# Design review: a minibinder against the ribonuclease P protein component

Target, the ribonuclease P protein component from Gammaproteobacteria: MAASRAQAFPRSVRLTQPAQYRQVFAQARRLNDTGFTLLVRDNGGEGARLGLAISRKCARRAVDRQRIKRLVRESFRRNREQLVSVDIVVMCRPAVTDWDNQRIRASLDRFWARLSAACESP

Starting design, a 76-residue minibinder: GAKEIAERAIREFKEDDAENESQFTPEDKITFFGVVLMEVTAPYSKEMAERIEREGIRLYAAELGVSEESLIVEIN

The two are predicted to dock like this:
Amino acid sequence: MAASRAQAFPRSVRLTQPAQYRQVFAQARRLNDTGFTLLVRDNGGEGARLGLAISRKCARRAVDRQRIKRLVRESFRRNREQLVSVDIVVMCRPAVTDWDNQRIRASLDRFWARLSAACESP
Amino acid sequence: GAKEIAERAIREFKEDDAENESQFTPEDKITFFGVVLMEVTAPYSKEMAERIEREGIRLYAAELGVSEESLIVEIN
Repeated sequence: MAASRAQAFPRSVRLTQPAQYRQVFAQARRLNDTGFTLLVRDNGGEGARLGLAISRKCARRAVDRQRIKRLVRESFRRNREQLVSVDIVVMCRPAVTDWDNQRIRASLDRFWARLSAACESP
Repeated sequence: GAKEIAERAIREFKEDDAENESQFTPEDKITFFGVVLMEVTAPYSKEMAERIEREGIRLYAAELGVSEESLIVEIN
């Protein structure tokens, strides 16, 4: 598993303030599958940035929330340089806590492919 | 107090939501309000922020008929 910097997540590539999340929620396009909902908003060329918003209804146990966050951050980190300049808020759906790591990664990779600079849609 | 601040946050959220057409499901909007409470409470002390959040969660969850856990959101 994972590079030594799996939890390293510089502030320049993350949404850290609730106000930034609110801006994405207010005007975003929605992508989803059975495990995740992604809200995506163009950010005017600042490079792709990631935020996570995980409710306790989606993942009641702290260990599940921590696992989902780790996998999403790792997947984003591996793909971020190929993505268009968007702010992304990832929310999970309850079913995802039962998925193994490979299934979670596969789902996220499909979302990143839809958001890549080579395949931008809209 | 904390209750009055929470009630204002709920009212303003509902007004903003009514003005925006959205493709969000009701469940997505519930998570969104949890994040809005974090924004509303940011200028307050830790103790007051927690009181406002608890009141907002209690009041809005009761209004919507959903569990309070739906409104407890972790960011980052």

The target site combined a hydrophobic patch (Pro18, Tyr21, Phe25, Leu39, Met91), a strand edge (Leu52 to Ser55) and basic residues including Arg22, Arg30, Arg65 and Lys69. The binder laid its second helix across the patch and paired its C-terminal strand with that edge. All structures and binding changes described here were computed, not measured.

## E74R

Binder Glu74, in the strand, made a backbone hydrogen bond with target Ile54 and salt bridges with Arg65 and Lys69. Under E74R, predicted affinity fell far below that of the starting design. No reliable complex emerged, probably because the mutation put a positive charge beside two others.

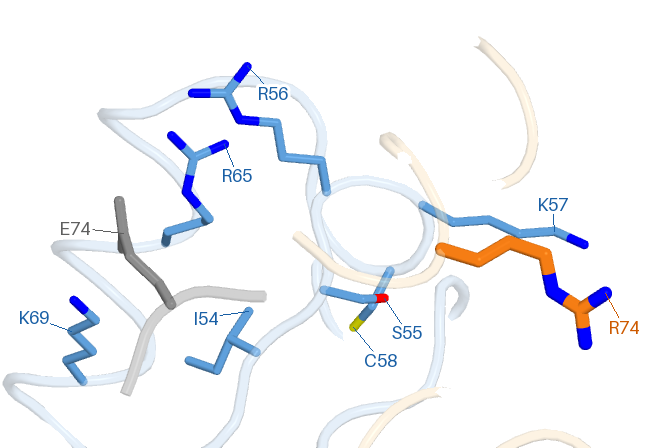
E74R overlaid on the earlier complex, with the old side chain gray, the new one orange and target residues, including Arg65 and Lys69, blue. Only one of the repeated predictions is pictured each time, with dashes for its possible hydrogen bonds; the description keeps to bonds found in a majority of the models.

## E74L

E74L put leucine in place of the same glutamate, the partner of target Arg65 and Lys69. This binder was predicted to hold the target far more loosely. Its placement was uncertain, suggesting that losing the negative charge was costly even without reversing it.

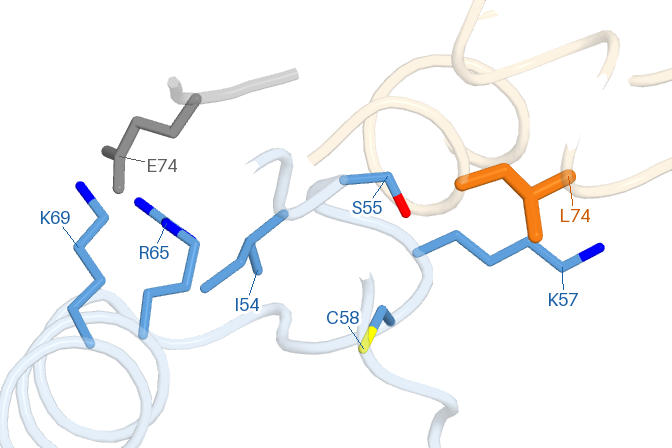
E74L overlaid on the earlier complex, near target Ile54, Arg65 and Lys69.

## V35Y

Binder Val35, in the second helix, rested against target Pro18, Tyr21 and Phe25. Modelled engagement of the target by the V35Y variant waned sharply. No dependable binding mode was found; tyrosine was probably too large for the space among those rings.

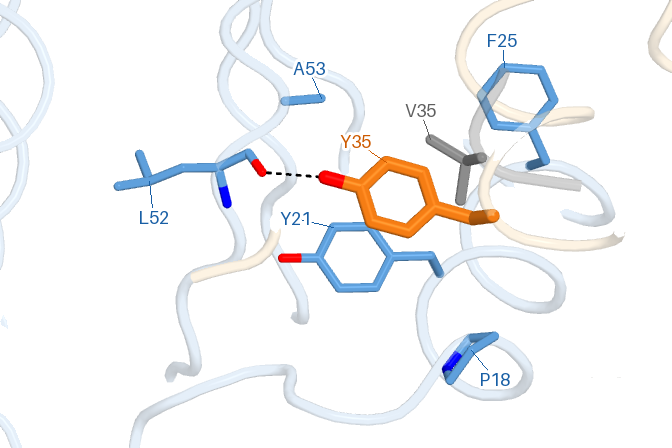
V35Y among target Pro18, Tyr21 and Phe25.

## V35D

V35D swapped the valine facing target Pro18, Tyr21 and Phe25 for aspartate. The variant showed greatly reduced predicted binding and could not be placed with confidence. Aspartate is close to valine in size, so burying a charge was the likely penalty.

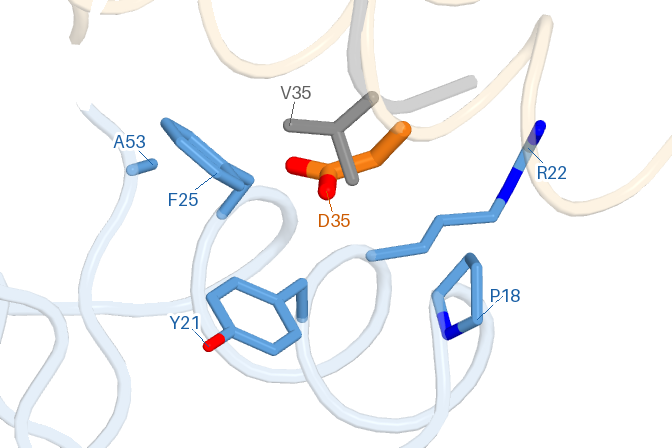
V35D overlaid on the earlier complex, near target Pro18, Tyr21 and Phe25.

## E74I

E74I introduced a strand-favoring residue where binder Glu74 paired with target Ile54, Arg65 and Lys69. It appeared to impair predicted binding severely, leaving the complex poorly defined. Suiting the strand apparently could not replace the salt bridges.

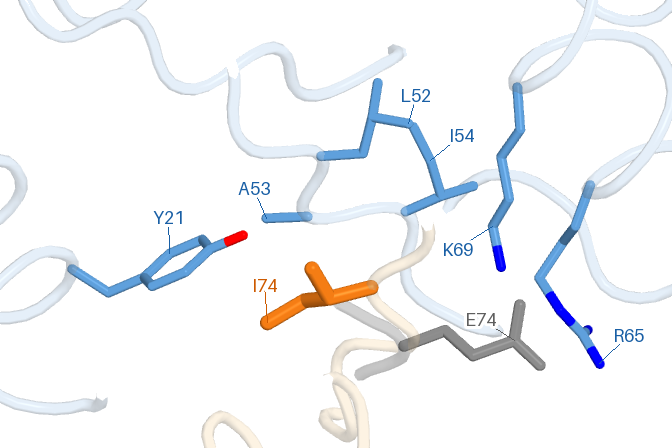
E74I beside target Ile54, Arg65 and Lys69.

## F32M

Binder Phe32, in the second helix, lay against target Arg22 and Phe25. Under F32M, predicted affinity went up, and this variant became the current lead. Met32 touched target Phe25 but not Arg22, and binder Phe24 lost its own contact with Phe25. A flexible side chain may have fitted more comfortably, but the contacts alone did not explain the gain.

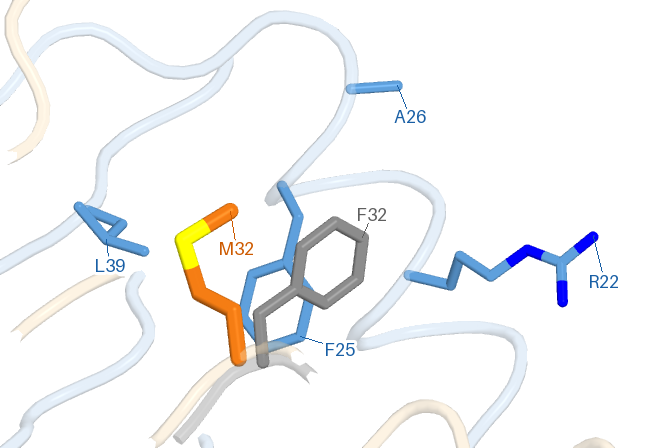
F32M with target Arg22, Phe25 and Leu39.

## E74W

In the current lead, binder Glu74 bonded to the backbone of target Ile54 and lay along Arg65 and Lys69, bridging to both. With E74W added, the binder was expected to bind far more loosely. It found no convincing position, presumably because an indole ring could not supply the charge pairing.

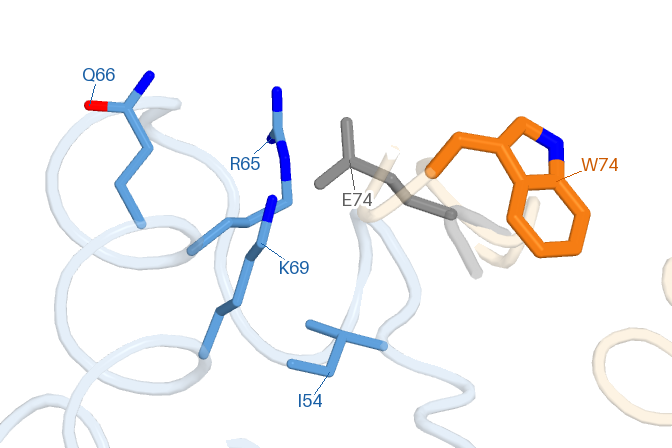
E74W beside target Arg65, Gln66 and Lys69.

## D28S

Binder Asp28, in the second helix, formed a salt bridge with target Arg30, hydrogen-bonded to Thr37 and touched Met91. Computed engagement by the D28S variant waned steeply, with no trustworthy arrangement of the chains. Serine can hydrogen-bond, so the missing charge or shorter reach was probably responsible.

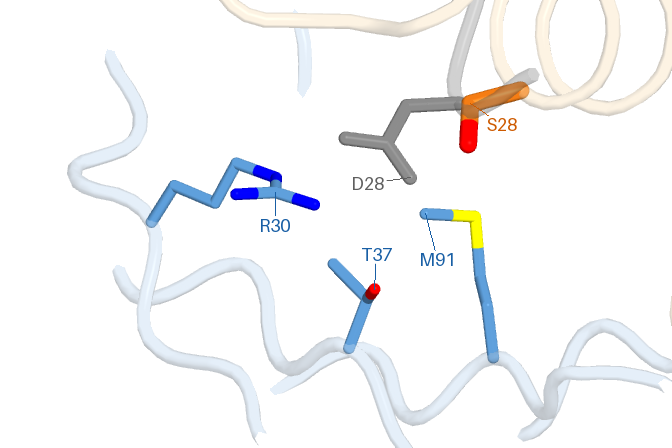
D28S overlaid on the earlier complex, near target Arg30, Thr37 and Met91.

## D28Y

D28Y placed an aromatic ring where the aspartate met target Arg30, Thr37 and Met91. The variant showed much weaker predicted binding, and its contacts could not be assigned reliably. Extra surface seemed no substitute for a compact carboxylate.

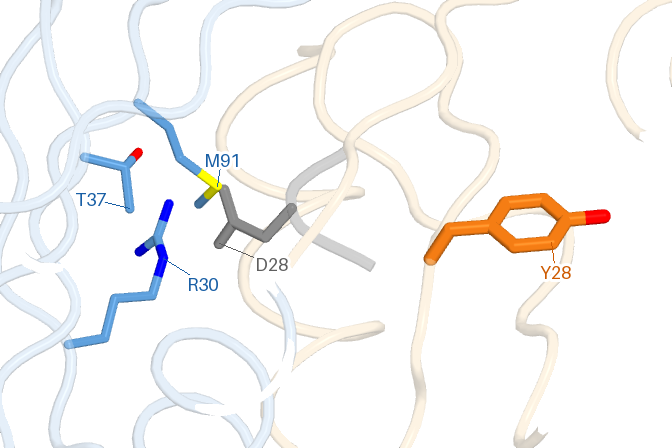
D28Y superimposed on the earlier complex, with target Arg30, Thr37 and Met91.

## V35W

V35W enlarged the binder residue contacting target Pro18, Tyr21 and Phe25. It appeared to impair modelled binding heavily, and no clear docking arrangement resulted. Together with tyrosine and aspartate, tryptophan pointed to a position needing a side chain both small and nonpolar.

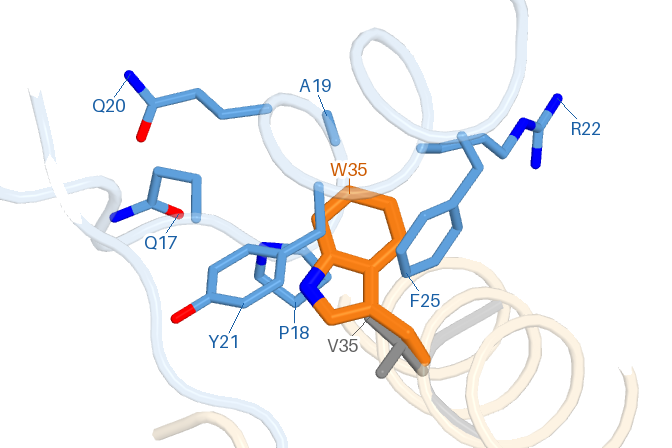
V35W overlaid on the earlier complex, near target Pro18, Tyr21 and Phe25.

## F24Q

Binder Phe24, in the loop before the second helix, leaned on target Arg30 and Leu39. Under F24Q, predicted affinity dropped sharply. The binder's position became uncertain, perhaps because a polar amide could not cover the leucine and the arginine's stem as the ring had.

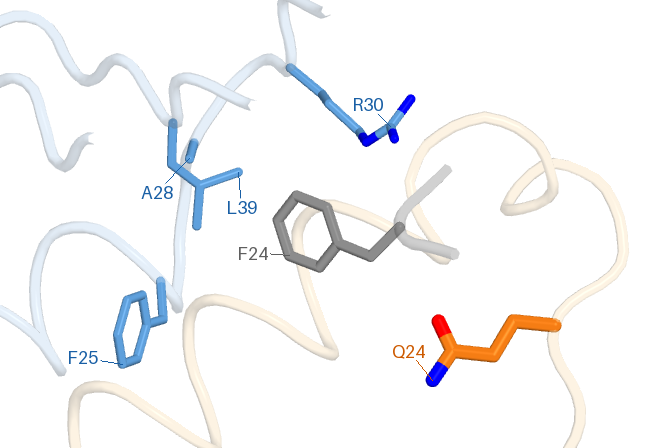
F24Q overlaid on the earlier complex, near target Phe25, Arg30 and Leu39.

## D28T

D28T exchanged the aspartate touching target Arg30, Thr37 and Met91 for threonine. This binder was predicted to bind far more loosely, without a well-defined complex. Threonine is also a poor helix former, but the lost carboxylate was the likelier cause, being shared with the serine and tyrosine variants.

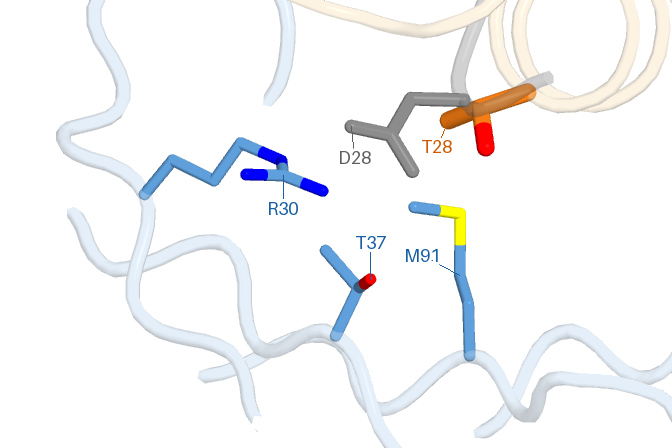
D28T laid onto the earlier complex, beside target Arg30, Thr37 and Met91.

## E74I on the F32M background

E74I, now alongside F32M, replaced the glutamate bridging target Arg65 and Lys69. Predicted engagement waned drastically, and again no reliable placement emerged. The helix mutation apparently had not eased the strand's dependence on this charge.

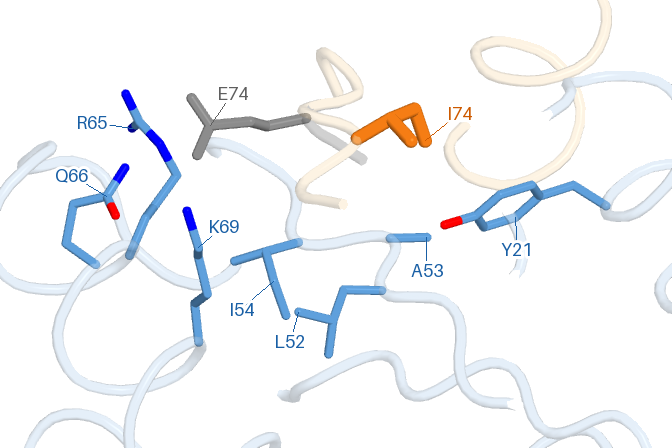
E74I with target Ile54, Arg65, Gln66 and Lys69.

## V73L

Binder Val73, in the strand, sat against target Ala53 and Ser55. The V73L variant showed reduced predicted binding. Leu73 kept both contacts and added target Ile54. Other contacts formed elsewhere, but binder Asp28 lost its salt bridge to target Arg30, and binder Glu69 its backbone bond to target Lys57. The longer side chain may have shifted the binder at the expense of these polar links.

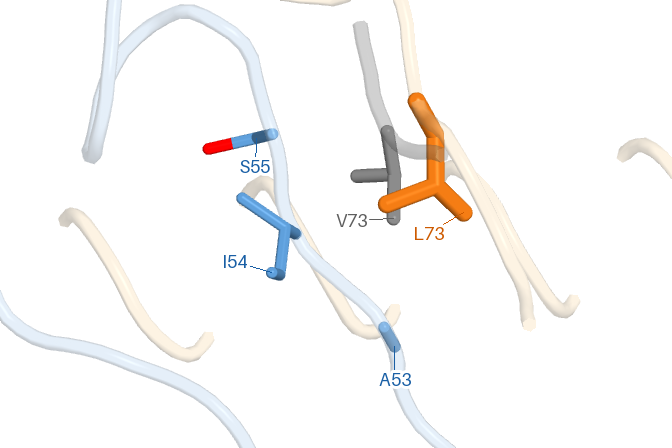
V73L against target Ala53, Ile54 and Ser55.

## T31Y

Binder Thr31, in the second helix, touched target Met91. T31Y appeared to impair computed binding. Tyr31 kept that contact, reached target Phe25 and Ala53, and hydrogen-bonded to Ser55. Despite some further gains, binder Phe24, Asp28 and Val35 lost contact with target Leu39, Met91 and Phe25, respectively. The ring probably made room by unseating its neighbors.

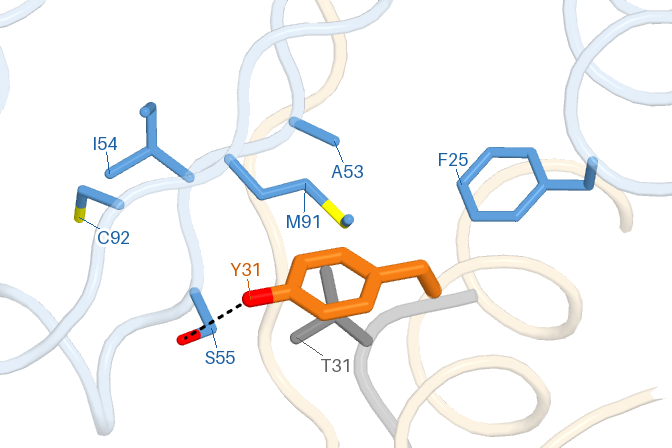
T31Y among target Phe25, Ala53, Ser55 and Met91.

## V73H

V73H substituted histidine for the valine lying on target Ala53 and Ser55. Under this mutation, predicted affinity went down steeply, and no credible complex formed. Like leucine, histidine may have crowded the paired strands, with its polarity adding to the cost.

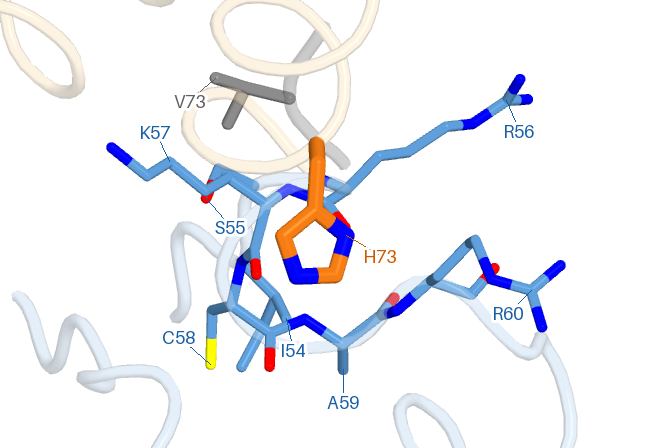
V73H overlaid on the earlier complex, near target Ile54, Ser55 and Arg56.

## I75Q

Binder Ile75, in the strand, nestled against target Pro18, Tyr21 and Ala53. With I75Q, the binder was modelled as binding far more loosely. Its orientation was unresolved; an amide was probably ill suited to this largely nonpolar surface.

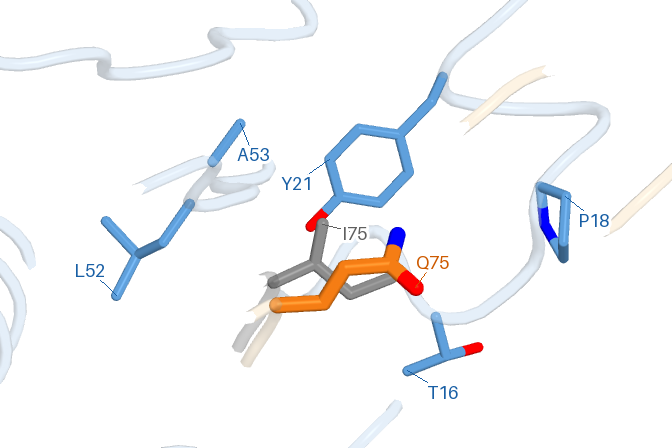
I75Q beside target Pro18, Tyr21 and Ala53.

## D16L

Binder Asp16, in the first helix, had paired with target Arg22 in the starting design but had no persistent partner in the current lead. Predicted engagement by the D16L variant intensified greatly, making D16L+F32M the current lead.

Leu16 settled onto target Phe25 and Ala26. Binder Glu12 gained a salt bridge with target Arg22, and binder Asn20 hydrogen-bonded to the target backbone at Phe25 and Ala28. Leucine probably drew the first helix into the interface, outweighing the contacts lost from binder Glu69 to target Lys57 and from binder Val73 to target Ala53.

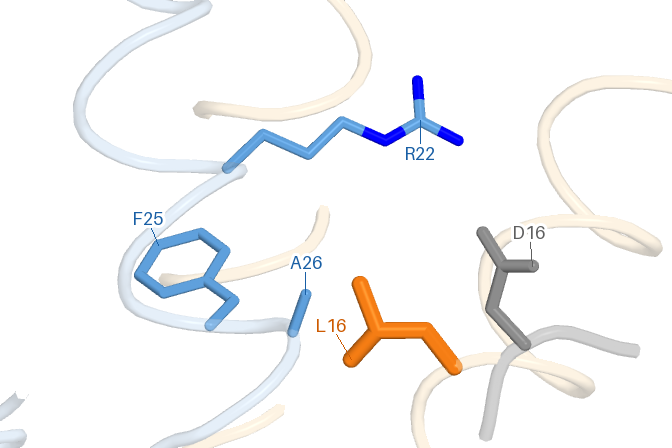
D16L with target Arg22, Phe25 and Ala26.

## I30A

Binder Ile30, in the second helix, contacted target Lys57. The I30A variant showed essentially unchanged predicted binding and was not carried forward. Ala30 made no lasting target contact. Among other shifts, binder Glu27 switched its salt bridge from target Arg93 to Lys57, and binder Glu12 lost target Arg22. The isoleucine's contact seemed dispensable.

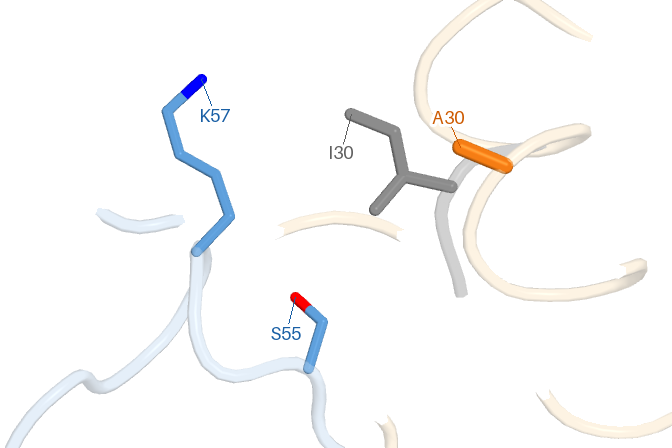
I30A near target Ser55 and Lys57.

## D16L+F32M and what the target wants

The best design was D16L+F32M, with a confidently modelled interface and far better predicted binding than the start.

Final sequence: GAKEIAERAIREFKELDAENESQFTPEDKITMFGVVLMEVTAPYSKEMAERIEREGIRLYAAELGVSEESLIVEIN

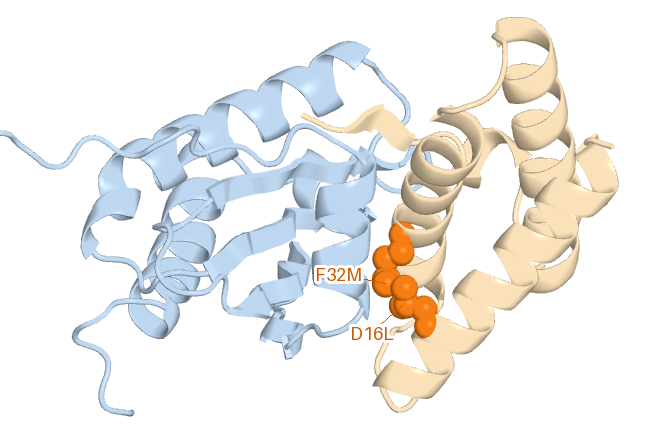
The final complex, with the target pale blue, the binder pale orange and the D16L+F32M side chains as orange spheres.

The predictions favored a hydrophobic center held between acidic anchors. Binder Glu74 faced target Arg65 and Lys69, binder Asp28 faced target Arg30, and neither tolerated any replacement tried. In the center, they favored small, nonpolar Val35 and aliphatic Ile75 on the binder against target Pro18 and Tyr21, with aromatic binder Phe24 over target Leu39. Around target Phe25, they preferred leucine to aspartate at binder position 16 and methionine to phenylalanine at 32. Position 30 accepted a smaller residue.

They argued against removing either anchoring charge, putting polar side chains at binder positions 24, 35 or 75, and adding bulk at 31, 35 or 73. Extra local contacts did not improve predicted binding when they came with the loss of the Asp28 salt bridge or the second helix's existing packing.